Substitutions in a minibinder against a Blautia phage head-tail connector protein

The target is a phage head-tail connector protein from Blautia, or possibly one domain of it. Its binding site is mostly helical and mixes hydrophobic with charged side chains.

Target sequence: MAYTETDLEITVDWLKDMLREKSSVADTEIRDLIESCVLELKIAGVQGKLTDPLYRQAVKLYAKAHFGYDSDSEKFLKAFQNLRDSMALSGEYGGGASGL

The starting minibinder, 93 residues long: SEKFQERLRQIKKGIVEVLRKYLEKGDYKGLTKELKRILAEAERLAEEAADDGDENAEAASVAQYIKDLIDILADDEPDADFDKLAERKKKKQ

Predicted complex (target, then binder):
Amino acid sequence: MAYTETDLEITVDWLKDMLREKSSVADTEIRDLIESCVLELKIAGVQGKLTDPLYRQAVKLYAKAHFGYDSDSEKFLKAFQNLRDSMALSGEYGGGASGL
Amino acid sequence: SEKFQERLRQIKKGIVEVLRKYLEKGDYKGLTKELKRILAEAERLAEEAADDGDENAEAASVAQYIKDLIDILADDEPDADFDKLAERKKKKQ
């Protein structure tokens, strides 16, 4: 599965635009969110790459759910969870490493 | 029932396929149109399952998920800056 360090850096910049965050102070937090999301997707049986637009959509939903303190956080989290589960069932994104 | 679960599974599969296809193309109007079509199917499934509370709730939950996706996509800009950002990173090397 994979992302290169460059893919991760591009995704941080991309998410900053989506979150309207201009400060470099948030870079570490956003990077950590991406890495946490990728791990959660992998645990759920979802494979993909940060260069894939749908995979990035899942990462965006996760980031919006966890980065903001607004009333939409629950909506973003529920959408992420449903997308994650649907992707795990798909032929394109499913079939994680777990044998169980 | 088996027929219910199969239809629900096809709805969920369809959501992923539509998202992948239209996000890759950057065609957000087409994406919204297709998601509304799938939403109608999920709502019909919930209606057909009106006498089975568990099945009705399951189909309604999927319908709500599709509604949320449509709202989220309409709220924001599909500005596909990822490719521009990727190209910019390569030039700095």

All structures and outcomes here are computed predictions about the interface, not measurements. Each variant is built on the best design so far, called the reference, and compared with it. Substitutions are always in the binder.

What's the verdict on R20A, R37D and F82P? Binder R20 rests on target E92 and Y93, R37 has no steady contact, and F82 sits among target I10, T11, W14 and R56. Unfavourable, with weaker predicted binding. A20 only grazes the target, P82 loses contact, binder L85 and A86 come away, and the pose shifts. Proline probably disturbs helix 4 as well as removing the ring.

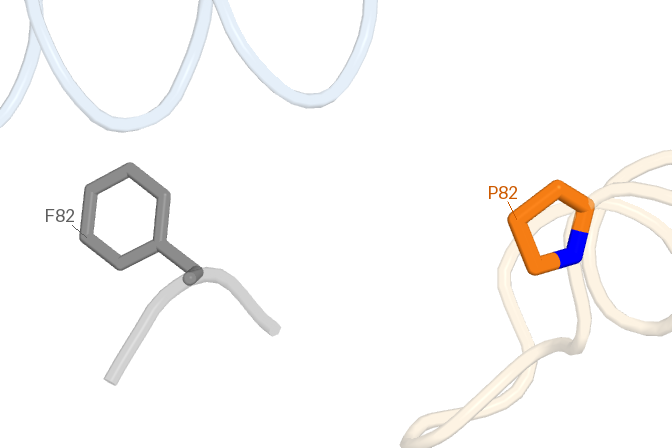
F82P, with the old binder laid onto the new pose, the old side chain gray, the new one orange and no target residues (blue elsewhere) drawn. The close-ups each come from a single predicted structure, whose polar contacts are dashed; only those that persist from model to model count as bonds in the text.

Would you expect K12Y, R20P and D81F to destabilise the complex? Binder K12 brushes target S86, R20 meets target E92 and Y93, and D81 lies near the like-charged target D17. Yes, the complex is predicted to be greatly destabilised. No reliable pose emerges, so the new contacts are unknown, but proline within helix 1 plausibly breaks its backbone hydrogen bonding.

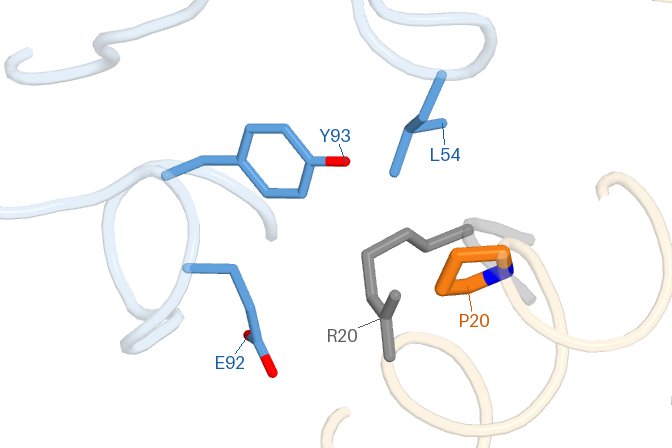
R20P, laid onto the earlier pose, with target L54, E92 and Y93.

Rank V16Y, I72Y and K89V against the reference: which design binds more strongly? Binder V16 contacts target S86, M87 and Y93, I72 contacts target L61 and F76, and K89 forms salt bridges with target E9 and D13. The reference is predicted to bind far more strongly. Both tyrosines still make contact, Y16 even hydrogen bonding to target E92, but binder L19 leaves target L54. The rings may be too bulky, and V89 cannot form salt bridges.

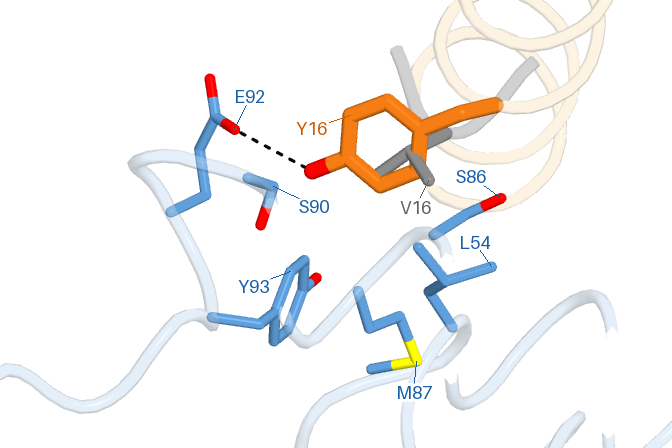
V16Y with target L54, S86, M87, S90, E92 and Y93.

Do Y65G, D71F and D81E reduce affinity? Binder Y65 lies against target A79 and N82 and hydrogen bonds to the backbone of target L83; D71 brushes target K75, and D81 is near target D17. Yes, predicted affinity falls sharply. All three new residues make only glancing contact. Glycine is a likely culprit, since it removes the ring and tends to loosen helices.

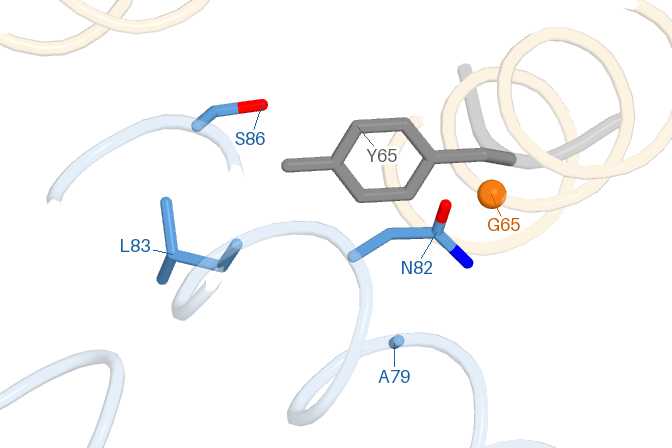
Y65G with target A79, N82, L83 and S86.

With K13L, R20K and E24A, would the binder hold the target more firmly? Binder K13 has no steady partner, R20 rests on target E92 and Y93, and E24 skims target P53. Yes, a firmer hold is predicted. L13 settles against target L89 and S90, binder K12 also reaches L89, and K20 forms a salt bridge with target E92, while A24 remains peripheral. Hydrophobic cover and charge pairing may both help. This variant becomes the reference.

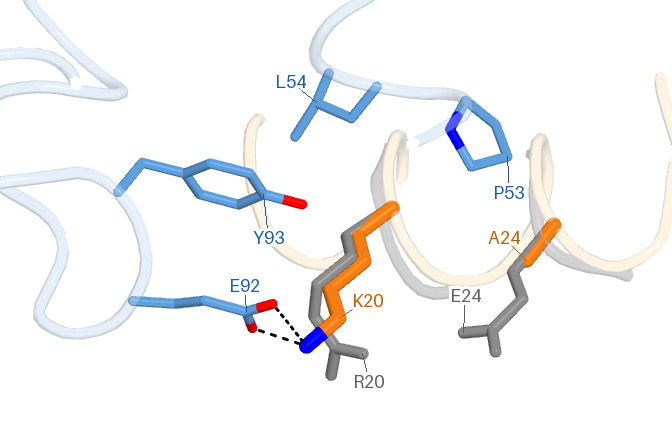
R20K and E24A with target P53, L54, E92 and Y93.

Would a variant with L23N, Y65D and L69M bind less well? Binder L23 contacts target P53, L54 and Q57, Y65 covers target A79, N82 and L83, and L69 grazes target L61 and A79. Yes, much less well in the prediction. N23 and M69 hardly engage, and D65 keeps only target N82. Short polar side chains seem poor replacements on these largely nonpolar patches.

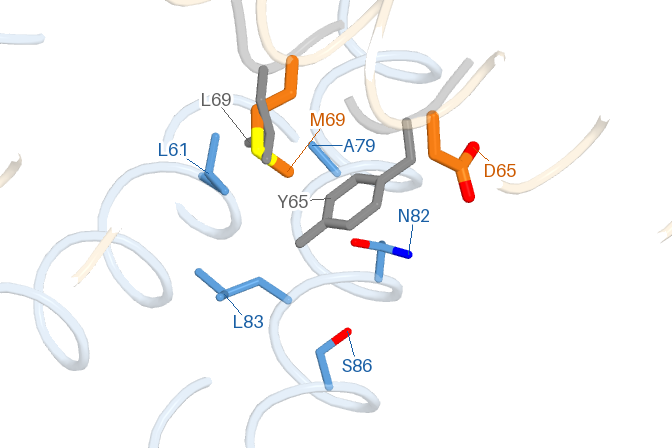
Y65D and L69M with target L61, A79, N82, L83 and S86.

What's the verdict on L19N, A24L and I72Q? Binder L19 contacts target L54, A24 skims target P53, and I72 sits against target L61, K75 and F76. Very unfavourable, with far weaker predicted binding. N19 still meets target L54 and L24 now leans on P53. Q72 hydrogen bonds to target Q57 but gives up K75 and F76, and the new bond probably cannot repay the lost hydrophobic burial.

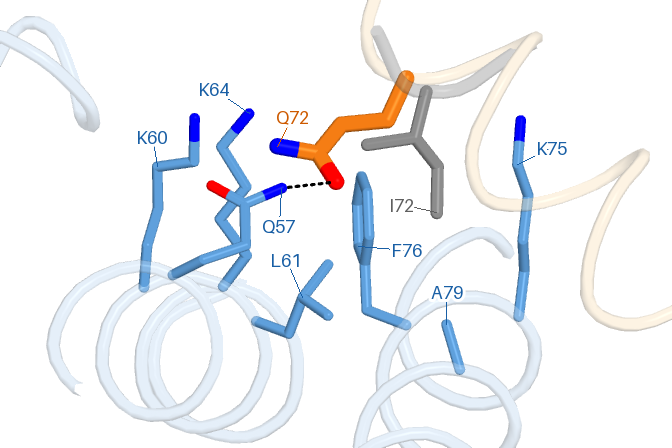
I72Q with target Q57, K60, L61, K64, K75, F76 and A79.

Would you expect K12Q, L13M and A80H to destabilise the complex? Binder K12 touches target L89, L13 touches target L89 and S90, and A80 touches target D17. Yes, the modelled complex is less stable. M13 and H80 keep the same partners, but Q12 makes only light contact and binder Y65 loses target A79. This looser packing may explain the decline.

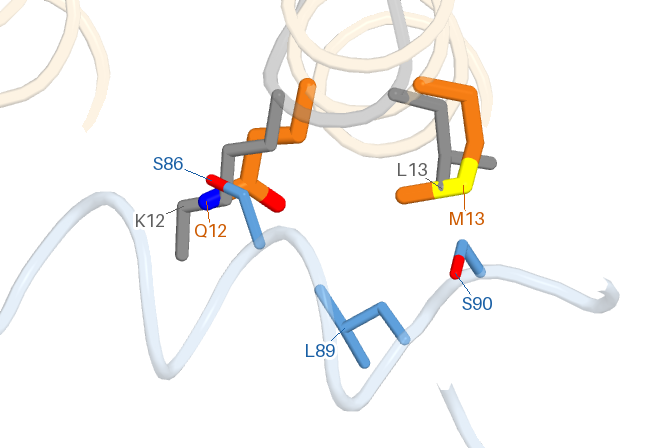
L13M and K12Q with target S86, L89 and S90.

Rank D68Q, L73Q and A80E against the reference: which design is stronger? Binder D68 lies against target K75, L73 brushes target Q57, and A80 contacts target D17. The reference has the stronger computed binding. None of the new residues does more than graze the target. Removing a negative charge beside target K75 and adding one near target D17 could both be costly.

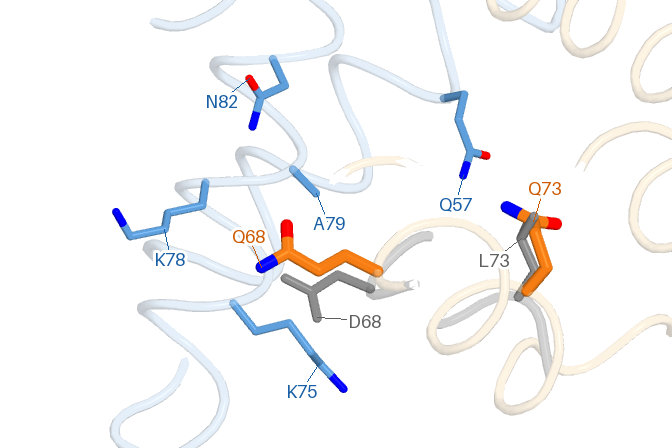
D68Q and L73Q with target Q57, K75, K78, A79 and N82.

Do L23I, Y65M and D71N reduce affinity? Binder L23 meets target P53, L54 and Q57, Y65 spans target A79, N82 and L83, and D71 forms a salt bridge with target K75 in this reference. Yes, predicted affinity drops greatly. I23 loses target L54, M65 retains only target N82, and N71 has no steady partner. Hydrophobic character alone seems insufficient without the matching shape, although the lost charge may share the blame.

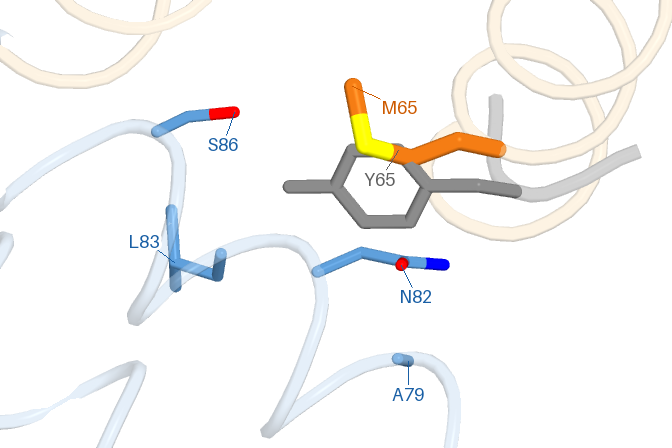
Y65M with target A79, N82, L83 and S86.

With K21N, Y65F and F82P, would the binder hold on more firmly? Binder K21 has no steady contact, Y65 hydrogen bonds to the backbone of target L83, and F82 nestles among target I10, T11, W14, T51 and R56. No, the predicted hold is about as firm as before, and the reference stays. F65 keeps target A79, N82 and L83 without the hydrogen bond, while N21 and P82 lack partners and binder L85 and A86 disengage. The contacts do not explain why these losses are tolerated.

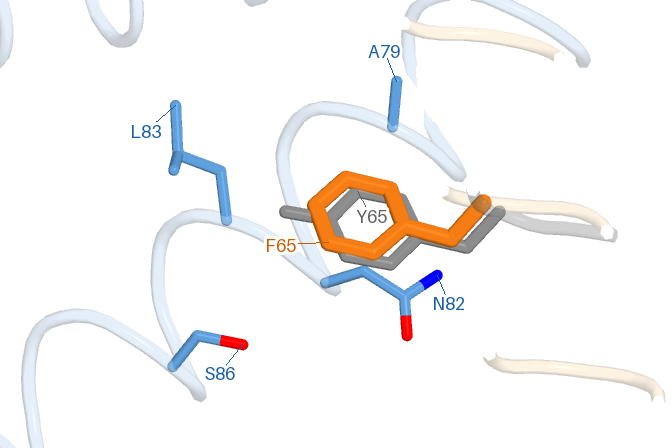
Y65F with target A79, N82, L83 and S86.

Would a variant with K33A, R37D and F82P bind less well? Binder K33 and R37, on helix 2, make no steady contact, whereas F82 occupies the patch around target W14. Yes, it is predicted to bind less well. None of the new residues engages, and binder L85 and A86 again come away. That loss is a plausible cost, which Y65F may have offset in the previous variant, though an indirect effect from helix 2 is also possible.

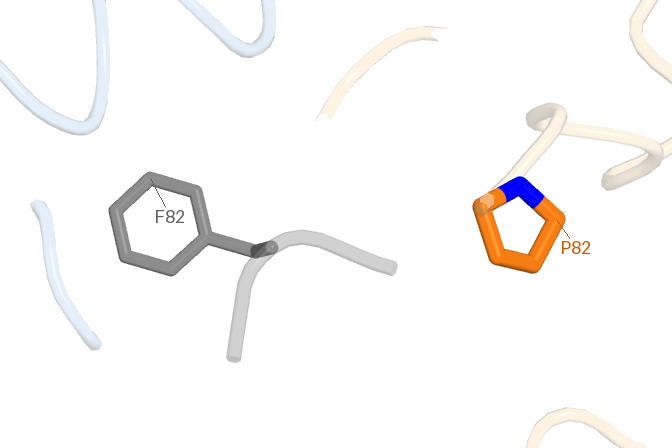
F82P, with the old binder laid onto the new pose and no target residues drawn.

What's the verdict on L13Y, L19Y and L73S? Binder L13 covers target L89 and S90, L19 meets target L54, and L73 skims target Q57. Strongly unfavourable, with much weaker computed binding. Y19 extends to target Q57 and L83, but Y13 and S73 have no steady contact, binder K12 loses target L89, and binder Y65 no longer lies against target L83. The larger rings may displace their neighbours.

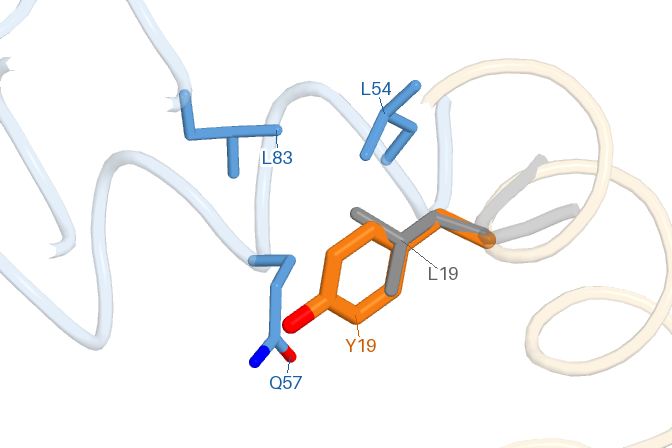
L19Y with target L54, Q57 and L83.

Would you expect L23V, D76Y and L85M to destabilise the complex? Binder L23 contacts target P53, L54 and Q57, loop residue D76 forms salt bridges with target K60 and K64, and L85 rests on target D13 and W14. Yes, destabilisation is predicted. M85 keeps its partners, but V23 falls short of target L54 and Y76 forfeits both bridges. Binder D79 picks up target K60, apparently without making up the difference.

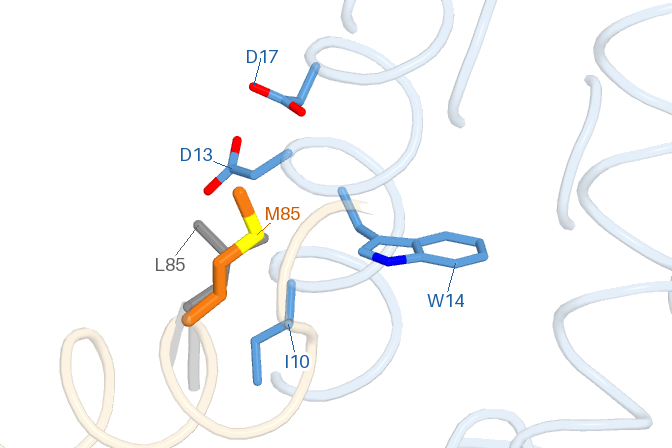
L85M with target I10, D13, W14 and D17.

Rank D68S, F82K and K89R against the reference: which design binds more strongly? Binder D68 touches target K75, F82 sits by target W14, and K89 lies along target E9 and I10 while pairing with D13. The prediction favours the reference. All three positions lose steady contact, as do binder L85 and A86, and the pose shifts. A lysine at 82 probably suits neither the hydrophobic patch nor the nearby target R56.

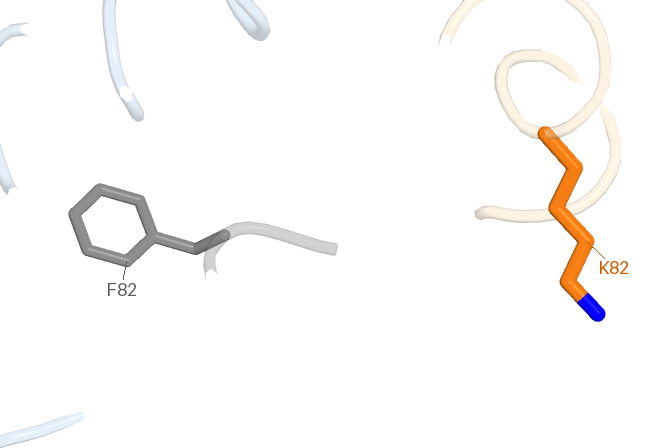
F82K, with the old binder laid onto the new pose and no target residues drawn.

Do K12E, D71L and F82M reduce affinity? Binder K12 touches target L89, D71 pairs with target K75, and F82 contacts target I10, T11, W14, T51 and R56. Yes, computed affinity decreases. E12 keeps its contact, but L71 has none and M82 retains only target W14. The missing salt bridge and a poorer fit than the flat ring provides may both contribute.

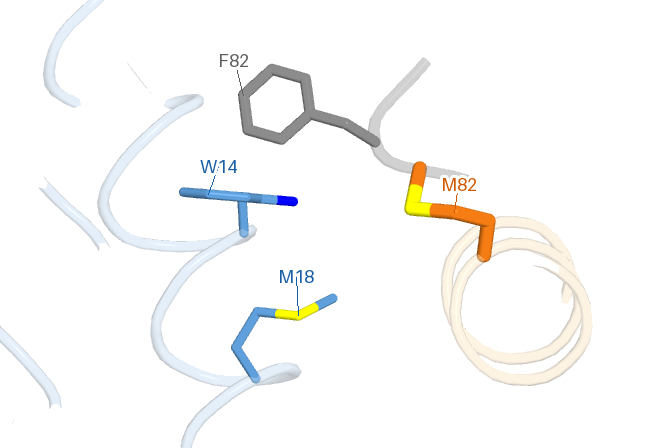
F82M with target W14 and M18, the old binder laid onto the new pose.

With D76I, L85H and A86V, would the binder grip more firmly? Binder D76 pairs with target K60 and K64, L85 contacts target D13 and W14, and A86 contacts target I10. No, the modelled grip is far weaker. H85 and V86 keep their partners, and H85 adds a hydrogen bond to target D17, but I76 loses both salt bridges. As with D76Y, removing the acid is a likely cost, though it is not tested alone.

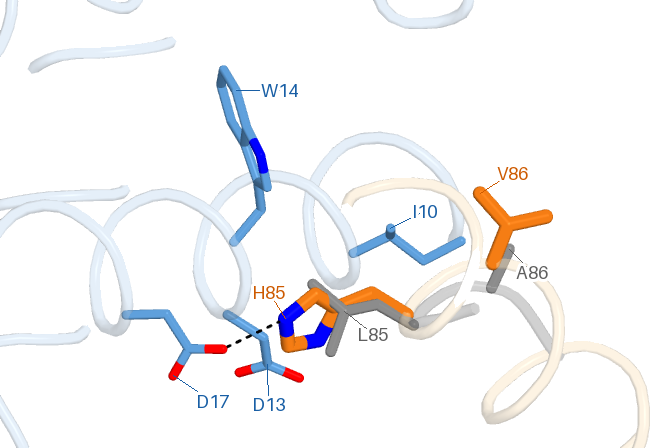
L85H and A86V with target I10, D13, W14 and D17.

Would a variant with Y65F, D76E and D81T bind less well? Binder Y65 covers target A79, N82 and L83, D76 pairs with target K60 and K64, and D81 has no steady partner. No, it is predicted to bind better. F65 preserves the ring's packing without the hydrogen bond. E76 keeps both bridges, lies along target K60 and hydrogen bonds to target Q57, while T81 meets target W14. Glutamate's longer reach and the added packing may both help. This variant becomes the reference.

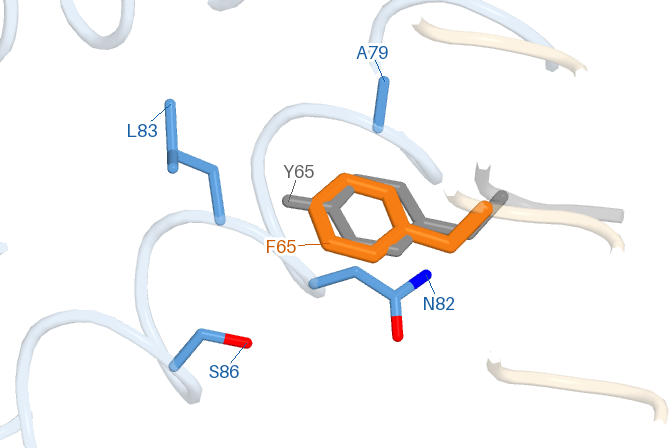
Y65F with target A79, N82, L83 and S86.

What's the verdict on D71W, I72G and Q93G? Binder D71 pairs with target K75, I72 contacts target L61, K75 and F76, and Q93 hydrogen bonds to target T6. Unfavourable, with weaker predicted binding. Both glycines lose contact, while W71 spreads over target D72, K75 and F76. Its ring may only partly compensate for the missing isoleucine and salt bridge.

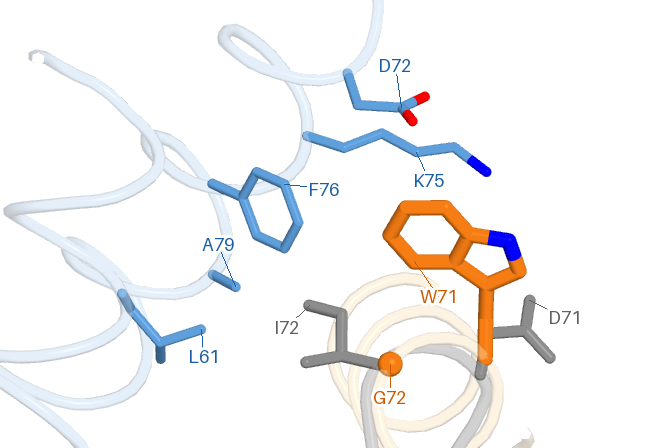
D71W and I72G with target L61, D72, K75, F76 and A79.

The best design overall carries K13L, R20K, E24A, Y65F, D76E and D81T, and is predicted to bind far better than the starting minibinder.

Its sequence: SEKFQERLRQIKLGIVEVLKKYLAKGDYKGLTKELKRILAEAERLAEEAADDGDENAEAASVAQFIKDLIDILADEEPDATFDKLAERKKKKQ

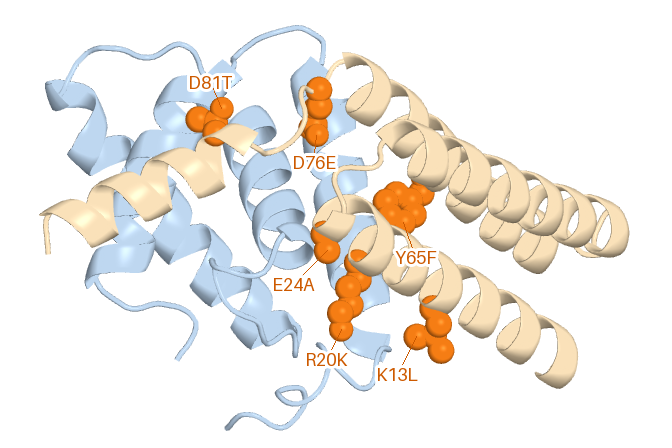
The final complex, with the target pale blue, the binder pale orange and side chains that differ from the start as orange spheres.

The predictions favour closely fitting hydrophobic side chains on binder helices 1, 3 and 4, bordered by complementary charges. Because the substitutions come in groups, preferences at individual positions are inferences. On helix 1, the favoured residues are aliphatic: L13 against target L89, V16 against target M87 and Y93, and L19 and L23 around target L54. Helix 3 does best with an aromatic ring at 65, whose hydroxyl seems dispensable, and isoleucine at 72 against target L61 and F76. On helix 4, T81, F82, L85 and A86 cover the region around target I10 and W14.

For charge, the predictions favour binder lysines at 20, facing target E92, and at 89, facing target E9 and D13. They favour binder acids at 68 and 71 beside target K75, and glutamate at 76 beside target K60 and K64, while binder D79 pairs with target R56. They argue against tyrosine in the aliphatic positions, small or polar replacements for the main hydrophobic contacts, and removal of the paired charges. Proline in the contacting helices is also best avoided, although one variant with F82P breaks even.